# Side-chain choices in a minibinder for a Paenibacillaceae O-methyltransferase

The target is an O-methyltransferase from Paenibacillaceae.

Target sequence: MNPIPNPHPMPLSRQLDLVFREIRDELSAVSSGTLFIHIRNNTIGKFGIRHLPIIPKNGKIIPDSSPGLSQRHQDAFRLMVIEALKHRRGWTHGEIQIDFRLKQNVLHASIVFESNYNLANLLHTGKT

Starting binder: SEERAVRRVRPELDPEERRALDRMLDHFAPHLLAQLARREDSIEIFLSLFRVVGGEPDERARRRWRRLRRRLAEALRAAQ

In silico complex, binder last:
Amino acid sequence: MNPIPNPHPMPLSRQLDLVFREIRDELSAVSSGTLFIHIRNNTIGKFGIRHLPIIPKNGKIIPDSSPGLSQRHQDAFRLMVIEALKHRRGWTHGEIQIDFRLKQNVLHASIVFESNYNLANLLHTGKT
Amino acid sequence: SEERAVRRVRPELDPEERRALDRMLDHFAPHLLAQLARREDSIEIFLSLFRVVGGEPDERARRRWRRLRRRLAEALRAAQ
């Protein structure tokens, strides 16, 4: 069944389901990094995973063979973002960043939420 | 620190609460639990982590996890 175009933004929670489906394999292959999700006008724009720099050891690049994020860890990220967005009212732009690292299969993460306001939009809407 | 707050809370928990905390720590670092516990508006996120590690909670389990979150939040405030 072909996807039906959505002329209006779907709810952010459903958009997040699409995001996490898209990055599932990449998250399963990495043990650290930064997940970022840019939101504009209640729509997810850019999203992805910012990887840590590759640091050569003894002049070689050593592949990271550590296990990546499990589906359990990814479900936790998705739920954290969904719940955090429920409480963001009145803002038009923002970013969510999750800095994560697995250490012995234990997830270490810090979640940052940033709200951005567009002064030009505020001035043009007549709001003072 | 967050690790210190978790260590301070653990001895005060009943056996079921303690087991639940230990299961969470098998998957999630104390800092993450602390970040979620500090926020009253993150209660459902905190409870959702238990679904991730142990399945859908019944009403008794939900009350237990709310108590755990509250105790952890109090310990974090006391440690500041």

All structures and binding effects described here are computed, and only experiments could confirm them.

## 1. Positions 27 and 32

Mutating the binder's histidine 27 to asparagine and leucine 32 to phenylalanine is predicted to impair binding. In the starting design, His27 hydrogen-bonds to the target's Arg72 and pairs its backbone with Leu107, while Leu32 rests against the target's Met80 and Ala109. The variant has no reliable placement, so its contacts cannot explain the loss.

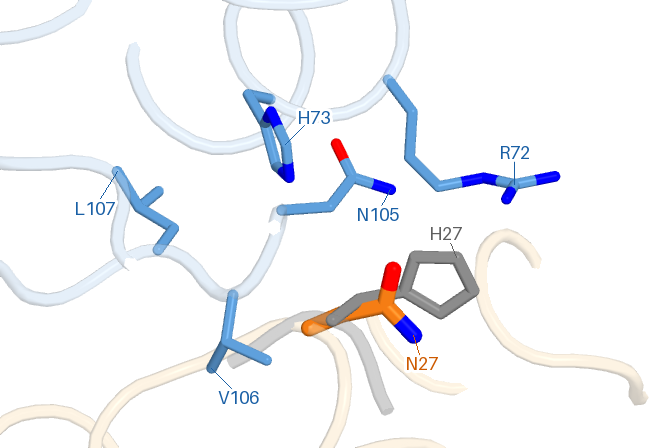
Histidine 27 to asparagine, overlaid on the earlier pose near Arg72 and Leu107, with the old side chain gray, the new one orange and target residues blue. Here and below, any dashes link polar atoms that lie close in one sampled model; only those that persist from model to model count as bonds in the text.

## 2. Positions 25 and 31

With leucine 25 changed to isoleucine and histidine 31 to tyrosine, the binder is predicted to bind worse. Leu25 only grazes the target's Val106, whereas His31 hydrogen-bonds to its Ser110. Tyrosine might not reproduce that bond, but the new arrangement is too uncertain to tell.

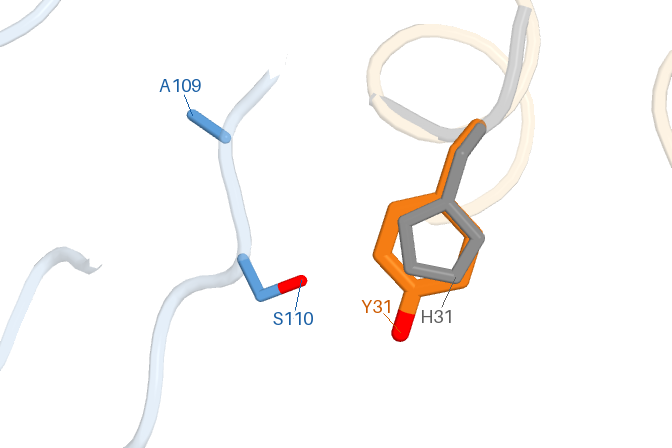
Histidine 31 to tyrosine, overlaid on the earlier pose beside the target's Ala109 and Ser110.

## 3. Positions 27, 32, 36 and 48

This variant combines histidine 27 to asparagine, leucine 32 to phenylalanine, leucine 36 to phenylalanine and serine 48 to lysine. It comes out ahead in the prediction and becomes the running best.

Phe32, in the binder's third helix, keeps the leucine's contacts and also reaches the target's Ala76 and Leu107, bridging helix and strand. Phe36 meets the target's Leu79, Met80 and Glu83, where leucine had no stable partner. Asn27 retains the backbone pairing but not the hydrogen bond to Arg72, and Lys48 touches Leu79 as serine did.

Broader burial of nonpolar surface plausibly explains the gain. The first two mutations fared poorly by themselves, so their value appears to depend on the changes at 36, 48 or both.

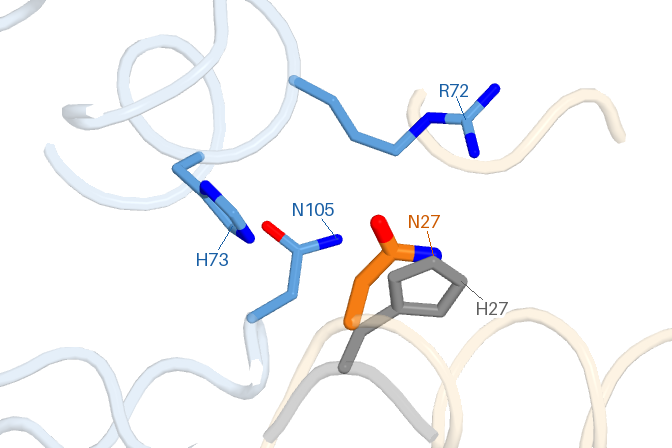
Histidine 27 to asparagine, with the target's Arg72, His73 and Asn105.

## 4. Positions 25 and 27

Changing leucine 25 to phenylalanine and asparagine 27 to glutamate is expected to reduce affinity sharply. Asn27 lies against the target's Arg72, so an acid might seem a natural partner. Yet the model finds no dependable pose, and the effect of the charge cannot be separated from the added bulk at 25.

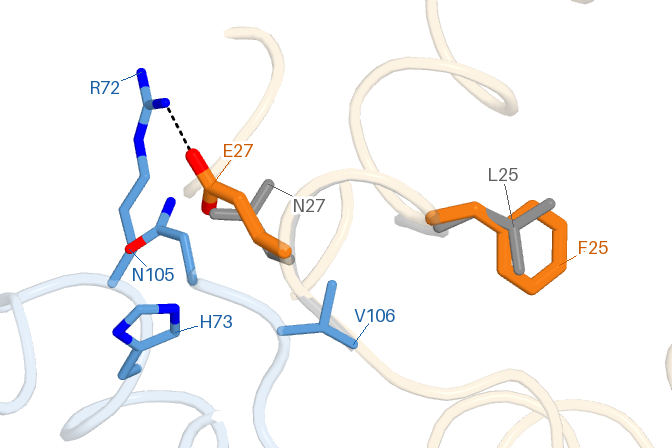
Asparagine 27 to glutamate and leucine 25 to phenylalanine, near the target's Arg72 and Val106.

## 5. Positions 35 and 45

Glutamine 35 to phenylalanine, together with isoleucine 45 to leucine, is predicted to improve binding, and both carry forward. Gln35 touched the target's Met80, whereas the ring spreads across Met80, Glu83 and Ala84. Methionine's flexible, sulfur-containing side chain is generally a good partner for aromatic rings. Leu45 keeps the target's Glu83 but gives up Leu79 and Ile82, which makes Phe35 the likelier contributor, although it is not tested alone.

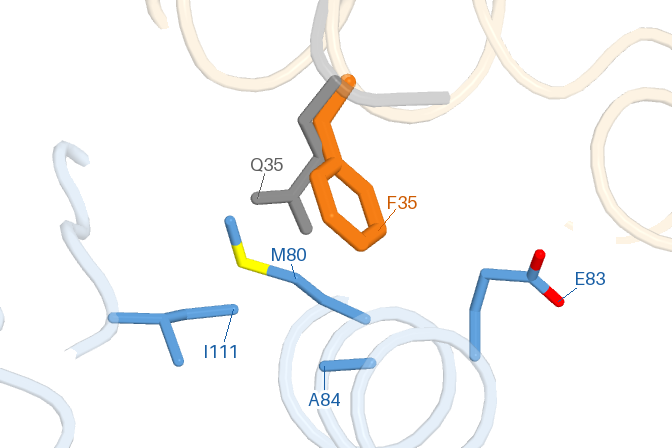
Glutamine 35 to phenylalanine, with the target's Met80, Glu83, Ala84 and Ile111.

## 6. Positions 26 and 27

The variant with aspartate 26 mutated to arginine and asparagine 27 to lysine comes out behind in the prediction. Lys27 preserves the backbone pairing with the target's Leu107, but Arg26 loses the backbone hydrogen bond to its Asn105. Added positive charge near the target's Arg72 may also hurt. A new salt bridge between binder Arg39 and target Glu83 evidently does not compensate.

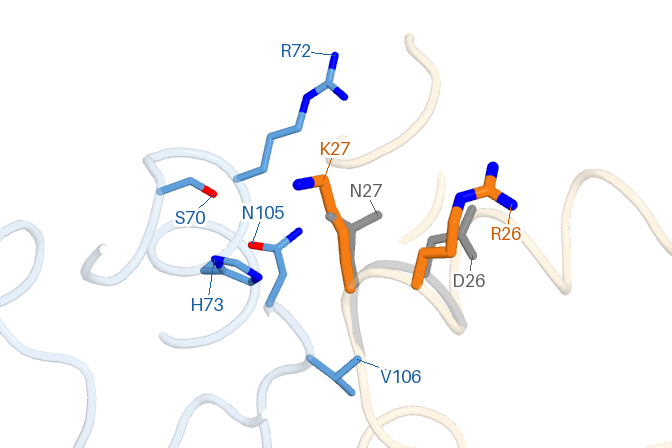
Asparagine 27 to lysine and aspartate 26 to arginine, near the target's Arg72, His73 and Asn105.

## 7. Positions 32 and 41

Returning phenylalanine 32 to leucine while changing aspartate 41 to glutamate is predicted to impair binding greatly. Leucine still meets the target's Met80, Leu107 and Ala109 but no longer reaches Ala76, suggesting an underfilled space. In the binder's loop, Glu41 escapes the aspartate's like-charge proximity to the target's Glu83 but finds no lasting partner.

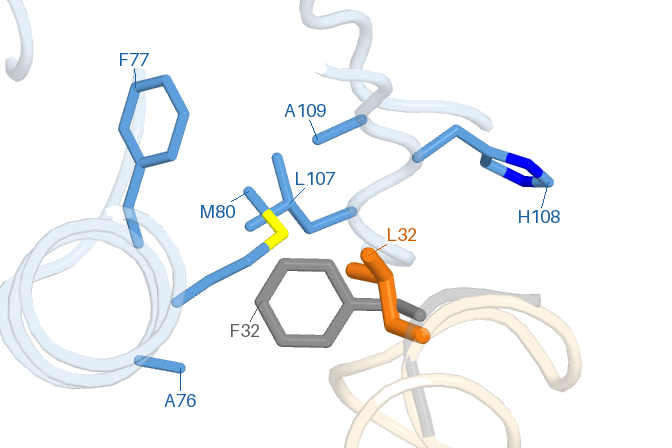
Phenylalanine 32 to leucine, among the target's Ala76, Met80, Leu107 and Ala109.

## 8. Positions 35, 39, 48 and 53

Here phenylalanine 35 goes to valine, arginine 39 to alanine, lysine 48 to arginine and valine 53 to alanine. The variant is predicted to bind far worse.

The binder shifts on the target. Val35 touches Leu79 and Met80 but misses Glu83 and Ala84, while Arg48 and Ala53 lose the target's Leu79 and Arg72, respectively. Even the unchanged Phe36 comes away from Leu79 and Met80. Shrinking several side chains probably removes the fit that holds the helices in position.

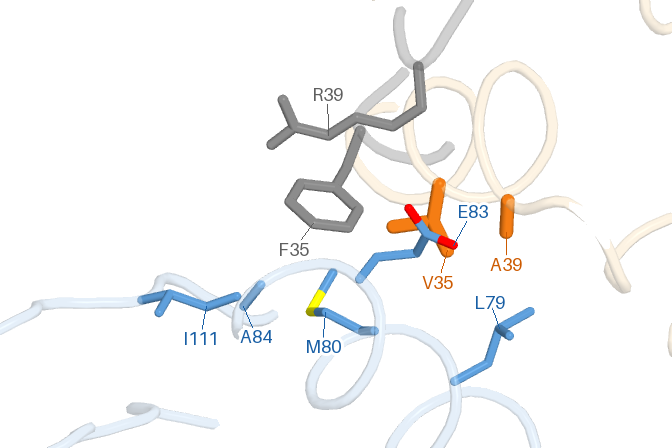
Phenylalanine 35 to valine and arginine 39 to alanine, near the target's Leu79, Met80 and Glu83.

## 9. Positions 36 and 48

A large drop in affinity is expected when phenylalanine 36 becomes tyrosine and lysine 48 becomes phenylalanine. Both original residues lean on the target's Leu79, and Phe36 also covers Met80. A hydroxyl could be costly to bury there, or a second ring could crowd the site, but no trustworthy pose emerges to decide the matter.

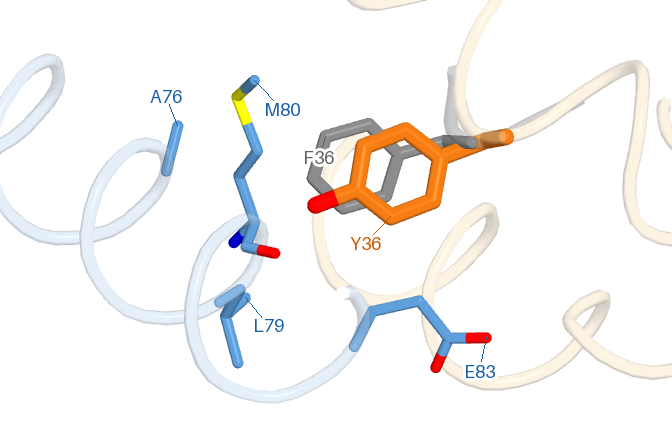
Phenylalanine 36 to tyrosine, with the target's Ala76, Leu79, Met80 and Glu83.

## 10. Positions 36 and 53

Pairing phenylalanine 36 to tyrosine with valine 53 to methionine puts the design far behind in the prediction. Val53 contacts the target's Arg72, but the variant's placement is again unresolved. Tyr36 is common to this variant and the last, which casts suspicion on its hydroxyl without isolating it.

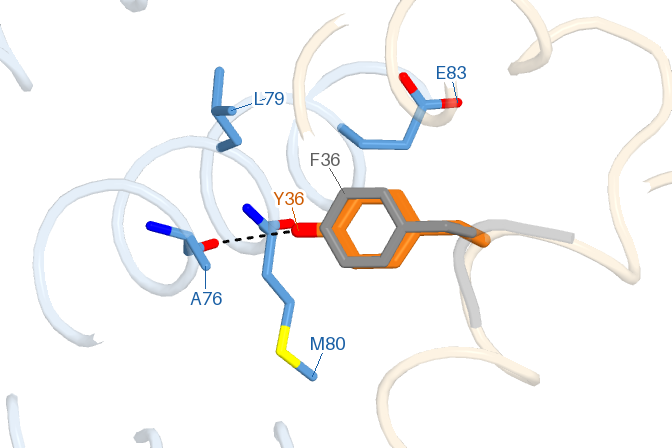
Phenylalanine 36 to tyrosine, beside the target's Leu79 and Met80.

## 11. Positions 27, 29, 45 and 52

The mutations are asparagine 27 to arginine, alanine 29 to asparagine, leucine 45 to isoleucine and valine 52 to serine. Together they are predicted to impair binding severely. In the running best, Asn27 and Ala29 pair through their backbones with the target's Leu107, Leu45 touches its Glu83, and Val52 sits against its Arg72 and Asp75. Several anchors change at once, and without a credible pose the cause stays open.

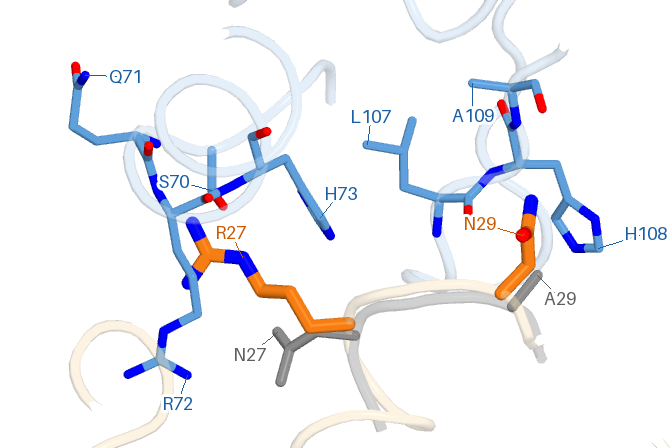
Asparagine 27 to arginine and alanine 29 to asparagine, overlaid on the earlier pose near the target's Arg72, Leu107 and His108.

## 12. Positions 28, 32, 36 and 39

With phenylalanine 28 changed to leucine, phenylalanine 32 to isoleucine, phenylalanine 36 to leucine and arginine 39 to glutamate, the binder is predicted to bind much worse. On the target, Leu28 loses His73 and Ile32 loses Ala76 while gaining His108, and Leu36 still reaches Leu79 and Met80. Glu39 drops the arginine's contact with the target's Glu83, as like charges might. Many contacts survive, but the smaller side chains probably fill the surface less completely than rings.

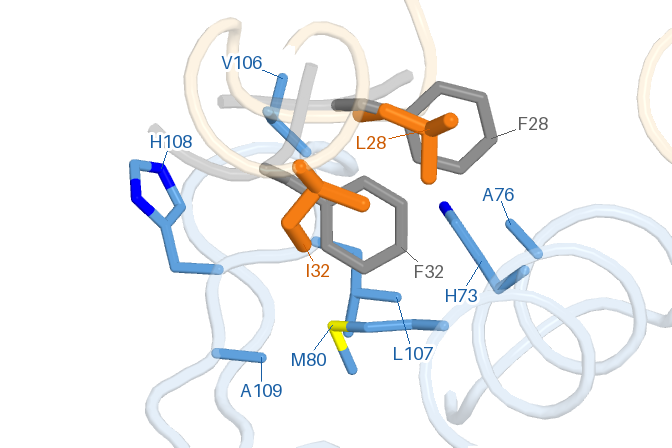
Phenylalanine 32 to isoleucine and phenylalanine 28 to leucine, near the target's His73, Ala76 and Leu107.

## 13. Positions 27 and 35

Reverting asparagine 27 to histidine and phenylalanine 35 to glutamine is expected to reduce affinity substantially. His27 regains its hydrogen bond to the target's Arg72, and Gln35 bonds to the target backbone at Ala109 and Ile111. However, the ring's coverage of Met80, Glu83 and Ala84 disappears, and binder Phe36 loses target Leu79. Hydrogen bonds must compete with water, and these seem a poor exchange for nonpolar burial.

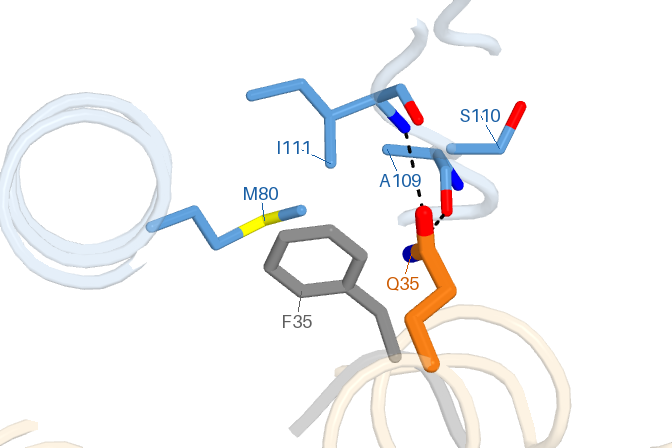
Phenylalanine 35 to glutamine, with the old binder overlaid on the new pose near the target's Met80, Ala109 and Ile111.

## 14. Positions 32 and 35

Phenylalanine 32 to leucine, combined with phenylalanine 35 to histidine, comes out far behind in the prediction. Leu32 again falls short of the target's Ala76. His35 hydrogen-bonds to the target's Glu83 but leaves Met80 and Ala84, suggesting that a smaller, polar ring cannot do phenylalanine's job here.

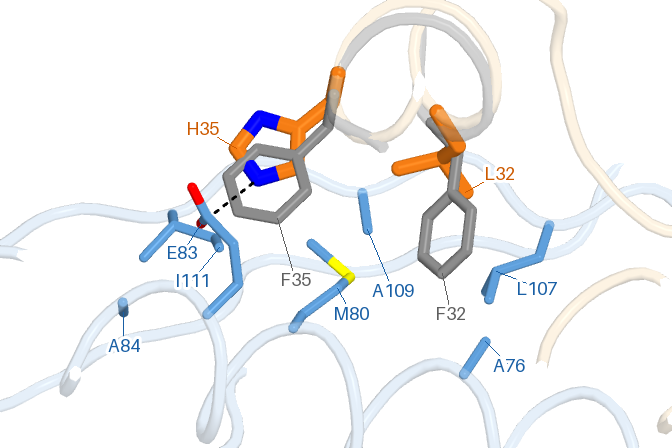
Phenylalanine 32 to leucine and phenylalanine 35 to histidine, with the target's Ala76, Met80 and Glu83.

## 15. Positions 52 and 53

Mutating valine 52 to isoleucine and valine 53 to leucine is predicted to improve binding, making this the running best. Both sit in the binder's fourth helix. Ile52 keeps the target's Arg72 and Asp75 and extends to Ala76, and both new residues hydrogen-bond to Arg72 through their backbones. Binder Leu49 also gains target Leu79. The slightly larger side chains may seat this helix more snugly.

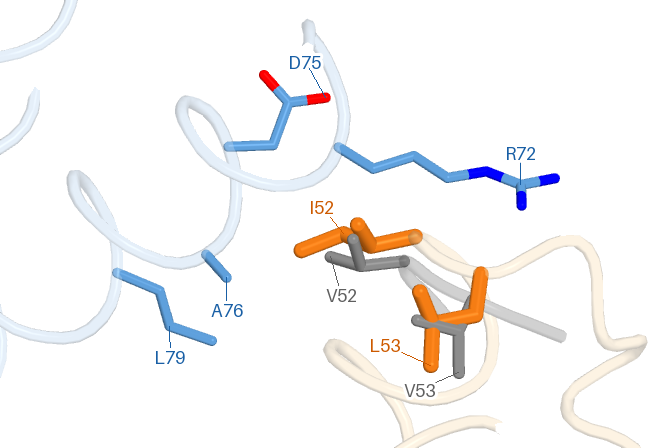
Valine 52 to isoleucine and valine 53 to leucine, with the target's Arg72, Asp75, Ala76 and Leu79.

## 16. Positions 41 and 53

When aspartate 41 changes to arginine and leucine 53 to valine, the design is predicted to bind worse. Position 41 trades one like-charged target neighbor, Glu83, for another, Lys86. Val53 loses the backbone bond to the target's Arg72, and Leu49 parts from its Leu79. These losses appear to outweigh a new salt bridge from binder Arg39 to Glu83.

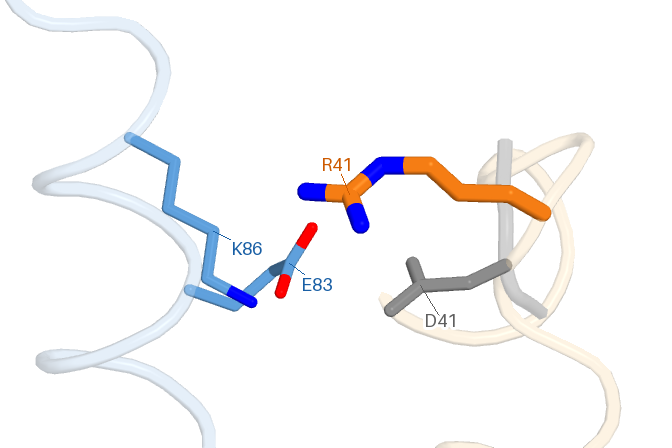
Aspartate 41 to arginine, near the target's Glu83 and Lys86.

## 17. Positions 41 and 52

Aspartate 41 to arginine with isoleucine 52 to valine is expected to reduce affinity. This time Arg41 has no consistent partner. Val52 loses the target's Ala76, and the backbone bonds from both 52 and 53 to its Arg72 vanish. The two larger residues may work together, although Arg41 accompanies both reversions and could share the blame.

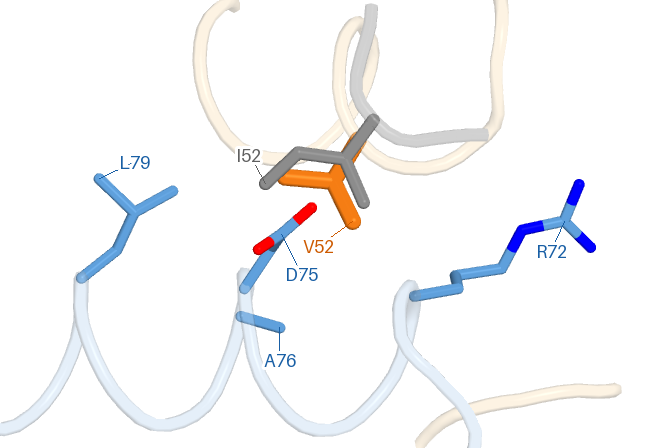
Isoleucine 52 to valine, with the target's Arg72, Asp75, Ala76 and Leu79.

## 18. Positions 27, 31, 32 and 52

This variant changes asparagine 27 to leucine, histidine 31 to phenylalanine, phenylalanine 32 to serine and isoleucine 52 to glutamate. It is predicted to bind far worse, and its position on the target is undetermined. Serine presumably leaves a void where Phe32 bridged the target's helix and strand, while Glu52 could bring negative charge close to its Asp75.

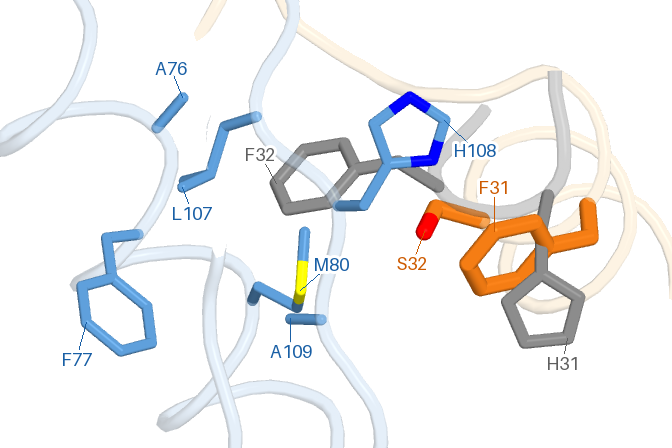
Phenylalanine 32 to serine and histidine 31 to phenylalanine, near the target's Met80, Leu107 and Ala109.

## 19. Positions 28 and 41

Changing phenylalanine 28 to tyrosine and aspartate 41 to glutamate is predicted to impair binding markedly. Tyr28 keeps the target's Ala76 but loses Leu107, perhaps because the hydroxyl displaces the ring. Glu41 again has no stable contact. It also appeared in variant 7, another large predicted loss, so it may not be harmless.

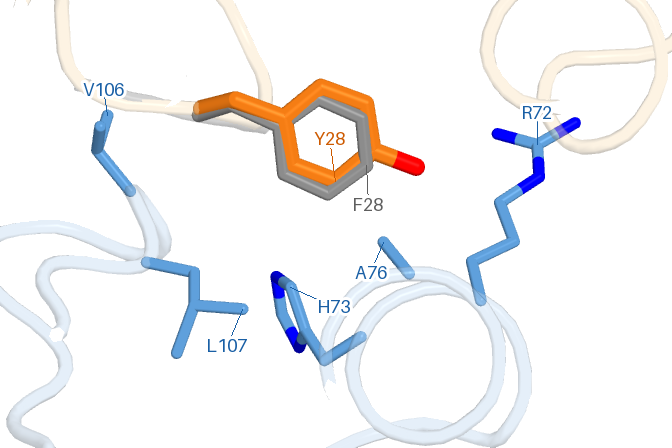
Phenylalanine 28 to tyrosine, with the target's Arg72, His73, Ala76 and Leu107.

## What the target favors

The best design is variant 15, which includes the mutations of variants 3 and 5. It is predicted to bind far better than the starting design, and its interface is modelled with confidence.

Final binder: SEERAVRRVRPELDPEERRALDRMLDNFAPHFLAFFARREDSIELFLKLFRILGGEPDERARRRWRRLRRRLAEALRAAQ

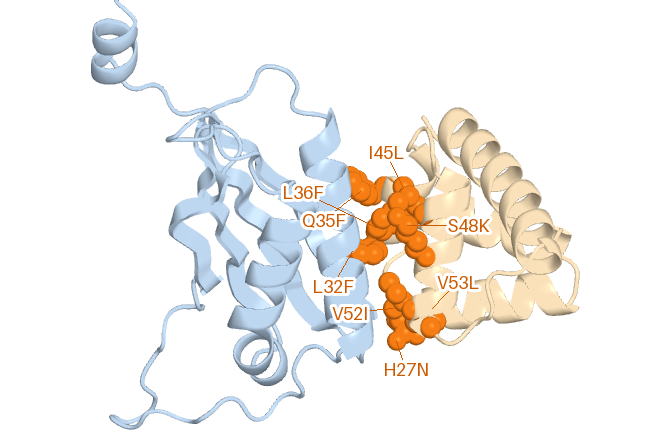
The final complex, with the target pale blue, the binder pale orange and side chains that differ from the start as orange spheres.

The predictions favor phenylalanines at binder positions 28, 32, 35 and 36, covering the largely nonpolar target surface around Ala76, Leu79, Met80, Ala84, Leu107, Ala109 and Ile111. On one side, binder residues 26, 27 and 29 hydrogen-bond through their backbones to the target's Asn105 and Leu107. On the other, the binder's Leu45, Lys48 and Leu49 line the target's Leu79, while medium-sized aliphatic residues, Ile52 and Leu53, accompany backbone bonds to its Arg72. Binder Arg39 adds a hydrogen bond to the target's His87.

Because mutations always came in groups, the preferences at single positions remain inferences. The predictions argue against shrinking the phenylalanines, exchanging them for polar residues, or adding a hydroxyl at 28 or 36. They also disfavor the charged substitutions tried at 26, 27 and 41, even though Asp41 stays near the target's like-charged Glu83. Above all, they favor a close nonpolar fit around the target's Met80 over extra polar contacts gained at its expense.